An antibody Fv against an ArsR family regulator

The target was an ArsR family transcriptional regulator from Lactobacillaceae: MNIKQSTDETAFKQRIFFALSEPGRYTIVRMLYHVGHEMGCNELNQHVEIDKSTMSYHLRTLREIGMITTRTQGRQKFVTLNTGKIESVFPGLLEKL

The starting Fv had these heavy and light variable domains: VH: EVQLVESGGGLVQPGGSLRLSCAASGFTFSDFLTHWVRQAPGKGLEWVAYILESYKLTYYADSVKGRFTISADTSKNTAYLQMNSLRAEDTAVYYCARNDRINADDGQAYWGQGTLVTVSS VL: DIQMTQSPSSLSASVGDRVTITCRASQSISYRLAWYQQKPGKAPKLLIYSGSNLQSGVPSRFSGSRSGTDFTLTISSLQPEDFATYYCQQYLSSPETFGQGTKVEIK

Predicted complex (target, then binder):
């Protein structure tokens, strides 16, 4: 195993733990996993009891960590969980949340 | 064994209401997406709505938004489609369907037999 | 909404023929495409998910492939039980949309 690849994988695992330690982000990740589809940010916010500024901060954190992908279409923003990437380093984690 | 059974279809006049049921067995549906898909006579499949009960998440096709309500009763392991303000174009066989996986990263592997809704004078 | 354009709308084929059906998404849907088979009076049956993954219990003569936003269902050697209507479905985002269907008829 390449030492740099092992270090990168370990860093990603540590960022996943950091992300999931916050209750709002934990809920966001669980919901996105069960939905399995991309969601509009407005729709996501309607189903998670978090104000819009806190939601934006959490989504930015998740995106920068690499746990979600976002896309913008006009004024709408959409969010997809990077399930395959997370499962590649943490098989079974998302199912157990 | 996973099974889905629809009921509640029938003949109804335009502007009327009807409630469809999707009884599930062999699994607890609250953590799975449960879908309604309809098919007008001689036509293709049209997705109608889904529910993810554990998060109270619902989504509707534009053609039914505001008229149809999807809901669930976890104690009965049953999903419902309340259809109000029915129109002739709502005439179809209504299927309930479920993904094979909890994370919904697949298509609908389980389908009921369908129940016919006819909206006519 | 994501539009799914399926072609052809119908085709005639003989037992043993290789059949291909295509579906084009109006925008990227990644790998999130399913193929279904439906016989008259019956519910749809899932054949392929994630563009190319064979559903359990589906014969290996069925296969799926992807090139960008173009998806193909292939039946390598058509059998009598394969005469049916086939639908593609995107499930990247709601509303989940189906192609209009392809009826495969006996020649």
């Amino acid at each position: 195993m390449n030492i740099k690849q092992s270090t990168d994988e370990t860093a990603f695992k540590q960022r996943i733990f950091f992300a999931l330690s916050e209750p709002g982000r934990y809920t966001i990740v669980r919901m996105l996993y069960h939905v399995g589809h991309e969601m509009g940010c407005n729709e996501l916010n309607q189903h998670v009891e978090i104000d819009k500024s806190t939601m934006s901060y959490h989504l930015r954190t998740l995106r920068e960590i690499g746990m979600i992908t976002t896309r913008t279409q006009g004024r709408q923003k959409f969010v997809t969980l990077n399930t395959g990437k997370i499962e590649s380093v943490f098989p079974g984690l998302l199912e157990k949340l | 064994e996973v099974q889905l059974v629809e009921s509640g279809g029938g003949l109804v006049q335009p502007g009327g209401s009807l409630r469809l049921s999707c009884a599930a067995s062999g699994f607890t549906f609250s953590d799975f997406l449960t879908h309604w898909v309809r098919q007008a006579p001689g036509k293709g499949l049209e997705w109608v709505a889904y529910i993810l009960e554990s998060y109270k998440l619902t989504y509707y096709a534009d053609s039914v938004k505001g008229r149809f309500t999807i809901s669930a009763d976890t104690s009965k392991n049953t999903a419902y489609l309340q259809m109000n303000s029915l129109r002739a174009e709502d005439t179809a066989v209504y299927y309930c369907a479920r993904n094979d996986r909890i994370n919904a990263d697949d298509g609908q592997a389980y389908w009921g037999q369908g129940t016919l809704v006819t909206v006519s004078s | 909404d994501i539009q799914m354009t399926q072609s052809p709308s119908s085709l005639s084929a003989s037992v043993g023929d290789r059949v291909t059906i295509t579906c084009r998404a109006s925008q990227s849907i990644s790998y999130r495409l399913a193929w279904y088979q439906q016989k008259p009076g019956k519910a749809p049956k899932l054949l392929i998910y994630s563009g190319s993954n064979l559903q359990s219990g589906v014969p290996s003569r069925f296969s799926g492939s992807r090139s960008g936003t173009d998806f193909t269902l292939t039946i390598s050697s058509l059998q009598p039980e394969d005469f049916a209507t086939y639908y593609c479905q995107q499930y990247l985002s709601s509303p989940e949309t189906f192609g209009q269907g392809t009826k495969v008829e006996i020649k």

The site centred on a target loop, Gly36 to Met39, and the preceding helix, which carried Met31, Tyr33, His34 and Val35. Around them lay Glu43, His47, Thr83 and Glu95 in helices, and Thr80 and Leu81 on a strand. Antibody residues are marked heavy or light, and all others belong to the target. Numbering is sequential along each chain.

All structures and outcomes came from comparing computed models, and none was measured. The starting Fv, which could not be placed reliably on the target, was the first template, meaning the best design so far.

The first round combined heavy Leu57→Ala in CDR-H2 with light Tyr91→Leu in CDR-L3, and the predicted verdict was an impaired binder. Both side chains became smaller, but with no dependable pose before or after, contacts could not explain the result. The template stayed.

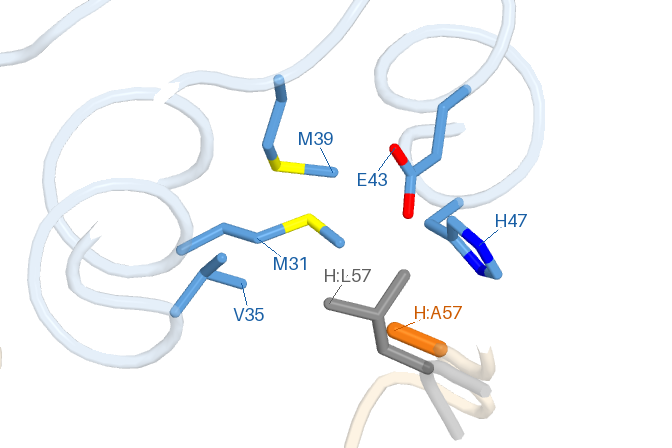
Heavy Leu57→Ala, with the old side chain in gray, the new one in orange, and target Met31, Val35, Met39, Glu43 and His47 in blue. Here and below, any dashes link polar atoms that lie close in one sampled model; the discussion ignores those that don't recur across predictions.

Heavy Leu57→Phe, with light Arg32→Ser in CDR-L1, was expected to make the antibody bind less well. This variant also lacked a reliable pose, so the larger ring could not be judged apart from the lost charge. Neither substitution was kept.

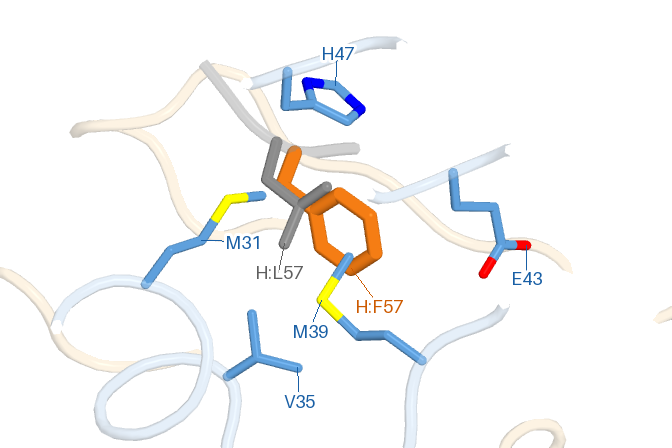
Heavy Leu57→Phe beside target Met31, Val35, Met39, Glu43 and His47.

With heavy Ile102→Arg and heavy Asn103→Gly in CDR-H3, the modelled interaction was reinforced. A credible pose emerged, although both new residues only grazed Tyr33, His34 and Glu95. Arginine may have suited the nearby acid, and glycine may have let the loop turn more easily. The pair entered the template together.

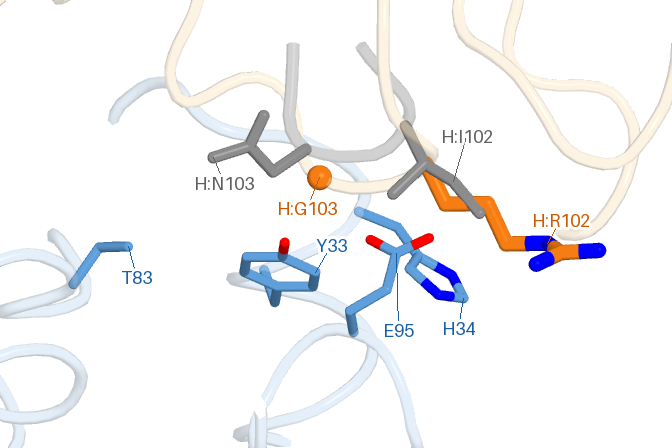
Heavy Ile102→Arg and Asn103→Gly with target Tyr33, His34, Thr83 and Glu95.

For heavy Arg101→Tyr with light Tyr91→Asp, the computed verdict was a much poorer binder. Heavy Arg101 had only brushed Tyr33 and Glu95, as light Tyr91 had Gly36 and His37, yet the pose became uncertain. Such faint contacts explained little, though a more negative antibody might have suited the site's glutamates poorly. Both substitutions were dropped.

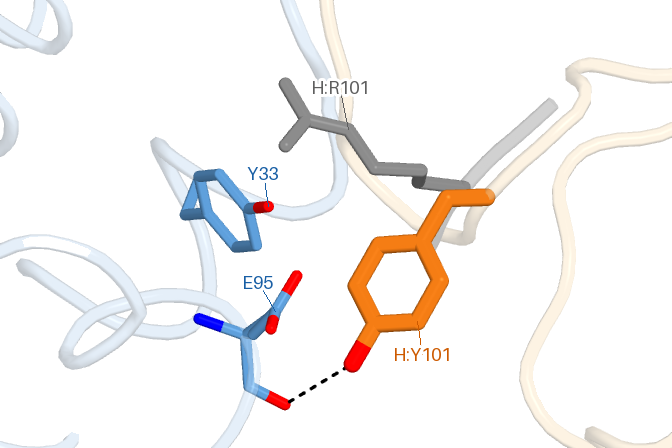
Heavy Arg101→Tyr near target Tyr33 and Glu95.

Heavy Arg101→Trp and light Leu92→Asn were predicted to make binding far weaker, and were discarded. Light Leu92 had rested against Glu38, their backbones hydrogen bonded, whereas the variant had no settled placement. Asparagine could in principle make that same bond, so lost packing or the bulky tryptophan seemed likelier causes.

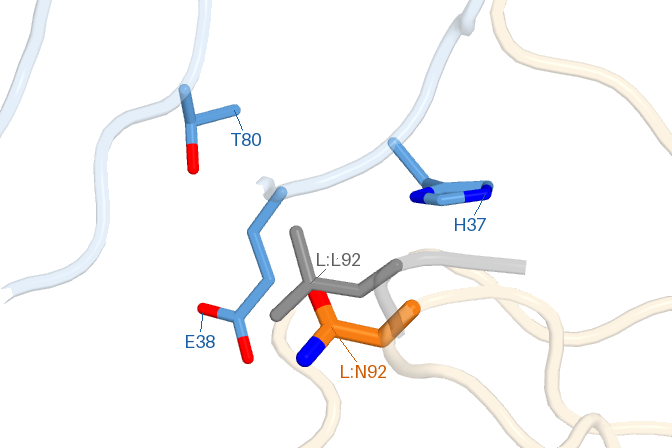
Light Leu92→Asn with target His37, Glu38 and Thr80.

After heavy Tyr55→Lys, heavy Arg102→Tyr, light Arg32→Phe and light Ser94→Arg, the modelled interaction was severely undermined. Heavy Tyr55 had lain against Met31 and His34, hydrogen bonding to the latter, and light Arg32 had bonded to the backbone of Gly36 and Leu81. The other two had made marginal contact. Losing the ring or the arginine's donors might explain why no trustworthy pose remained. The template was unchanged.

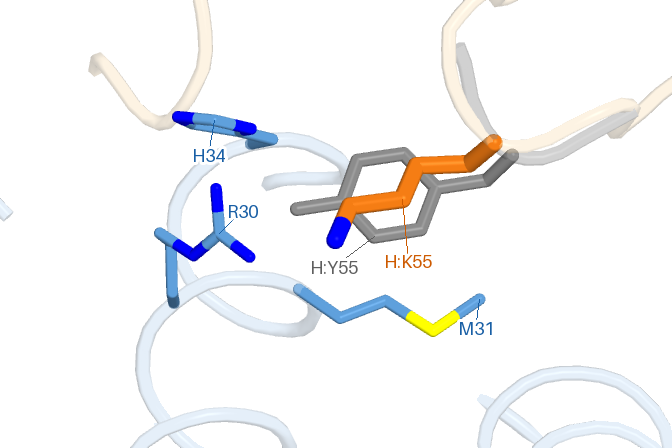
Heavy Tyr55→Lys, laid onto the template's pose, with target Arg30, Met31 and His34.

Heavy Asn99→Arg came alone, and the prediction was an improved binder. The asparagine in CDR-H3 had made no consistent contact, whereas arginine hydrogen bonded to the backbone of His34 and Val35. Carbonyls exposed at the end of a helix are natural partners for a long, positive donor, which probably explained the gain. Heavy Arg101 also acquired a salt bridge to Glu87, and this variant became the template.

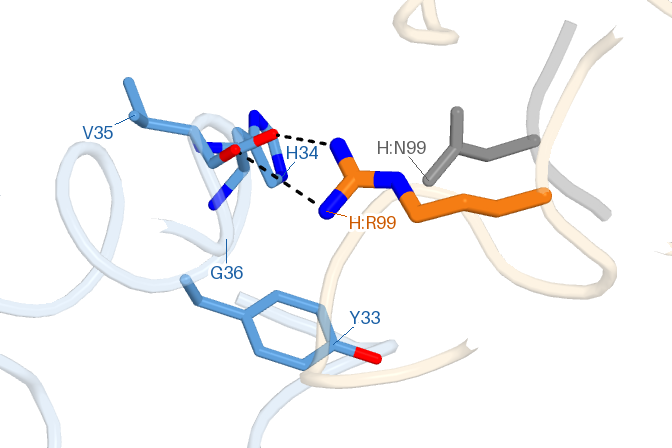
Heavy Asn99→Arg with target Tyr33, His34, Val35 and Gly36.

Heavy Leu52→Tyr and light Tyr91→Thr were expected to strengthen binding, and both were carried forward. The new tyrosine covered His34 and Val35 as the leucine had, while the threonine kept only a faint touch on His37. Heavy Arg102 lost the packing and salt bridge it had by then made with Glu95. An aromatic ring may have fitted the helix end better, but the contacts did not account for the gain.

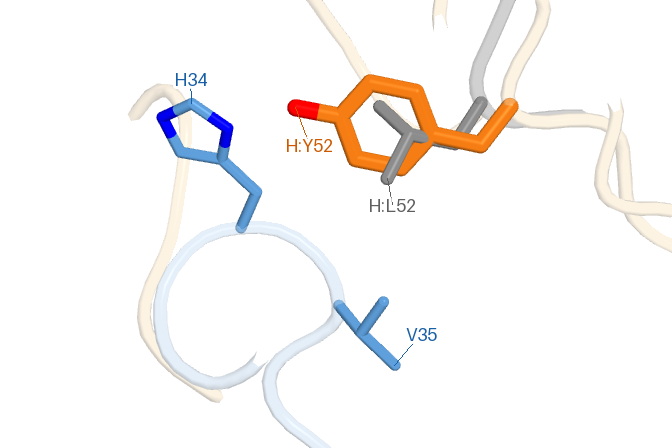
Heavy Leu52→Tyr beside target His34 and Val35.

With heavy Arg102→Leu and heavy Ala104→Pro, the computed interaction was weakened. Heavy position 102 stayed peripheral. The alanine had packed against Tyr33 and shared a backbone hydrogen bond with it, while proline, which has no amide hydrogen, sat against Thr83 instead. Heavy Leu57 gained contact with Met39 and light Ser93 with Glu38, but heavy Leu33 left Val35 and light Arg32 lost its bond to Leu81. The pair was set aside.

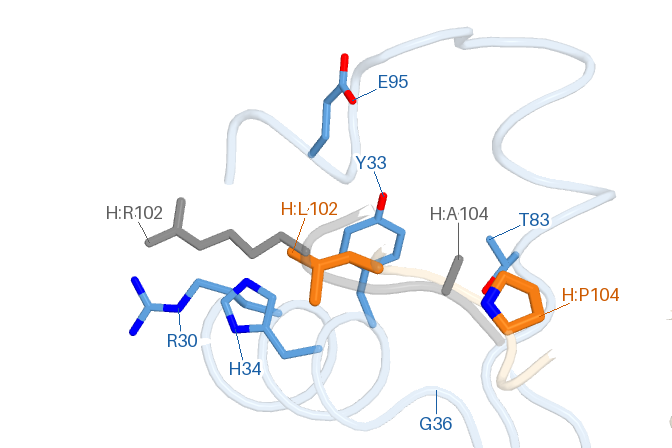
Heavy Arg102→Leu and Ala104→Pro with target Tyr33, His34, Thr83 and Glu95.

The round with heavy Glu53→Pro and light Arg32→Tyr returned a prediction of greatly impaired binding. Tyrosine preserved the packing against Thr80 but not the arginine's bonds to the Gly36 and Leu81 backbone. Heavy position 53 made no lasting contact either way, though proline could have strained CDR-H2. Despite new packing of heavy Leu57 against Met39, the template stood.

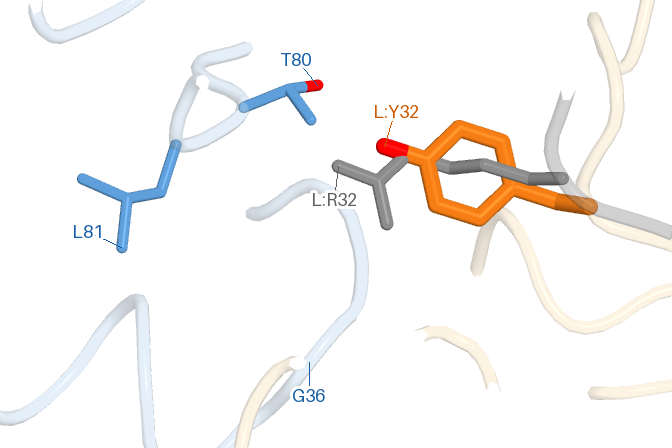
Light Arg32→Tyr with target Gly36, Thr80 and Leu81.

Light Arg32→Tyr, now with light Glu96→Tyr, was expected to leave the antibody far less able to bind. The arginine's backbone bonds were again given up, and a large ring replaced a glutamate that had just reached His37. No reliable pose remained to show which mattered more, and neither was retained.

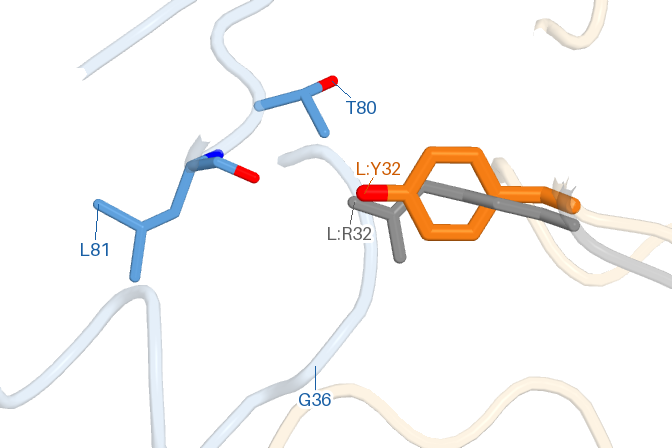
Light Arg32→Tyr shown against target Gly36, Thr80 and Leu81.

Following heavy Lys56→Gly and heavy Ala104→Pro, the modelled interaction was badly undermined. Heavy position 56 remained at the fringe of His47. Proline packed against Tyr33 and Thr83 without the alanine's backbone bond, and heavy Tyr55 lost its hold on His34, perhaps because the neighbouring glycine loosened CDR-H2. The template was kept.

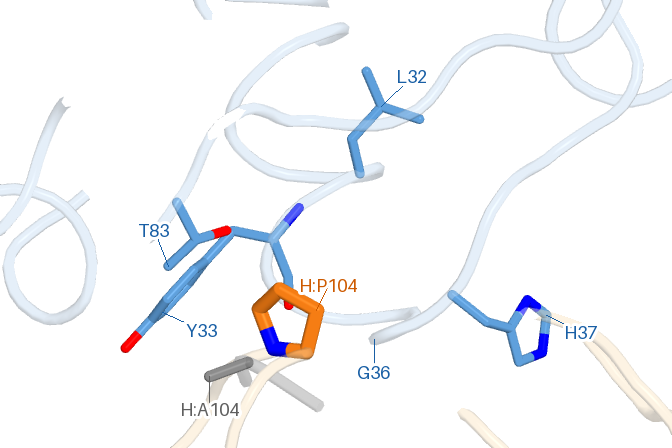
Heavy Ala104→Pro among target Leu32, Tyr33, Gly36, His37 and Thr83.

For heavy Ala104→Pro by itself, the computed verdict was a much impaired binder, and it was not adopted. Proline again lay against Tyr33 and Thr83 with no backbone bond. Heavy Tyr55 gained a hydrogen bond to Arg30, but heavy Arg99 lost its bond to His34 and light Arg32 its bond to Leu81. In this template proline alone did the damage, apparently by disturbing more than its immediate partner.

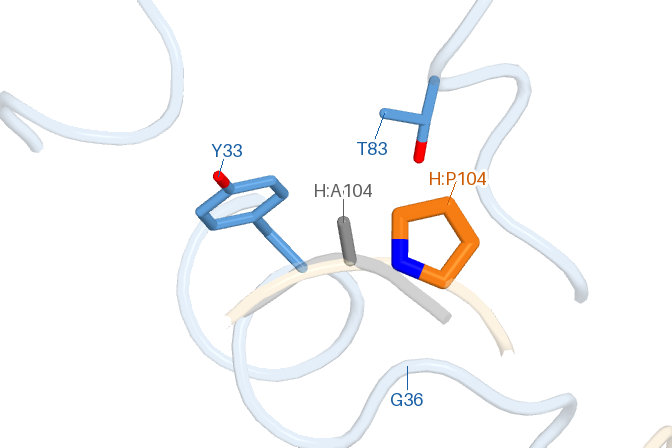
Heavy Ala104→Pro with target Tyr33, Gly36 and Thr83.

Heavy Arg101→Lys, heavy Ala104→Pro, light Arg32→Tyr and light Glu96→Gln together were predicted to make binding stronger, and all four entered the template. Locally there were mostly losses. Lysine gave up the Glu87 salt bridge, proline traded Tyr33 for Thr83, tyrosine kept only the Thr80 packing, and glutamine still just skimmed His37. However, heavy Arg102 now lay against Tyr33 and bonded to His34, and heavy Asp105 formed a backbone hydrogen bond with Gly36. CDR-H3 seemed to have resettled in a way that accommodated proline and tyrosine, though no single substitution could be credited.

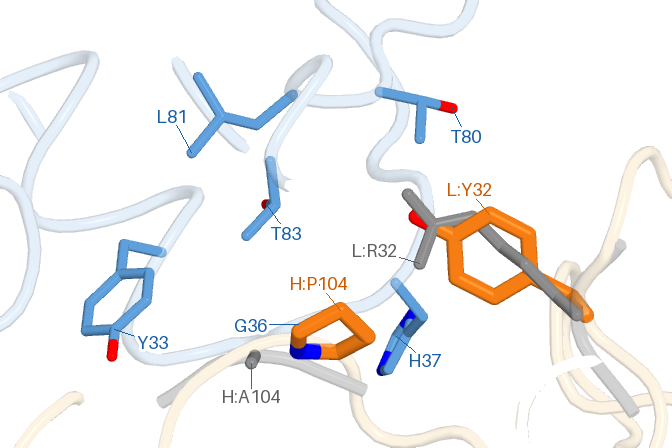
Light Arg32→Tyr and heavy Ala104→Pro with target Tyr33, Gly36, Thr80, Leu81 and Thr83.

With heavy Gly103→Met and heavy Asp105→Glu, the predicted interaction was weakened. Glycine had lightly touched Tyr33 and Gly36, but methionine found no steady partner, and glutamate exchanged the Gly36 contacts for packing and a hydrogen bond at Thr83. Heavy Tyr59 gained His37 and Glu43, while heavy Arg102 lost Tyr33 and His34, and heavy Leu33 lost Val35. The larger side chains may have displaced CDR-H3, and neither was kept.

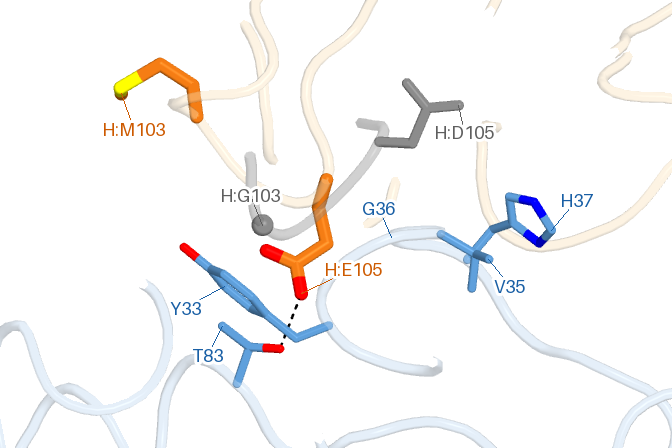
Heavy Gly103→Met and Asp105→Glu with target Tyr33, Val35, Gly36, His37 and Thr83.

For light Gly51→Ala with light Ser94→Leu, the modelled verdict was an improved binder, and both were retained. Light position 51, in CDR-L2, had no steady contact before or after. Leucine packed against His37, which serine had scarcely reached, plausibly giving the ring a nonpolar surface to rest on. Heavy Tyr59 also engaged His37 and Glu43, and heavy Tyr52 bonded to the His34 backbone, although heavy Leu33 left Val35.

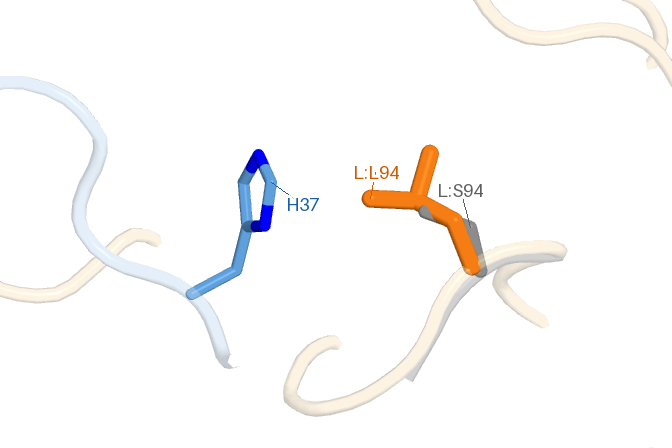
Light Ser94→Leu beside target His37.

That design was the best overall, with a confidently modelled interface and predicted binding far better than at the start: VH: EVQLVESGGGLVQPGGSLRLSCAASGFTFSDFLTHWVRQAPGKGLEWVAYIYESYKLTYYADSVKGRFTISADTSKNTAYLQMNSLRAEDTAVYYCARRDKRGPDDGQAYWGQGTLVTVSS VL: DIQMTQSPSSLSASVGDRVTITCRASQSISYYLAWYQQKPGKAPKLLIYSASNLQSGVPSRFSGSRSGTDFTLTISSLQPEDFATYYCQQTLSLPQTFGQGTKVEIK

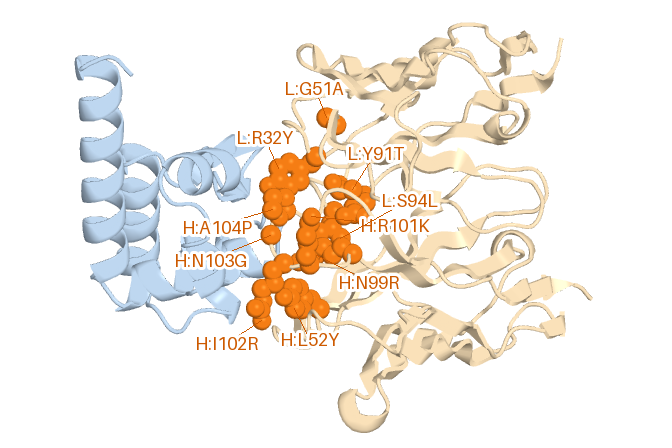
The whole final complex, with the target pale blue, the antibody pale orange, and side chains that differ from the start as orange spheres.

The predictions favored a binder that satisfied the exposed backbone from Tyr33 to Glu38. The clearest case was a long, positive donor, heavy Arg99, at His34 and Val35. Main-chain bonds joined heavy Gly103 to Tyr33, heavy Asp105 to Gly36 and light Leu92 to Glu38. Light Ser93 also bonded to Glu38, and heavy Arg102 lay across Tyr33 and His34 while pairing with Glu95.

Around that core, the models favored aromatic and aliphatic cover: heavy Tyr52 and heavy Tyr55 on the helix, heavy Leu57 against Met31 and Met39, and heavy Tyr50, heavy Tyr59 and light Leu94 around His37. They disfavored variants with aromatics at heavy 101, larger residues at heavy 103 and 105, or replacements for heavy Tyr55, heavy Leu57 or light Leu92, though each came with other changes. Heavy Pro104 on Thr83 and light Tyr32 on Thr80 cost backbone bonds and were favored only in a combination that brought new ones. Without such compensation, the predictions argued against giving up a bond to this target's backbone.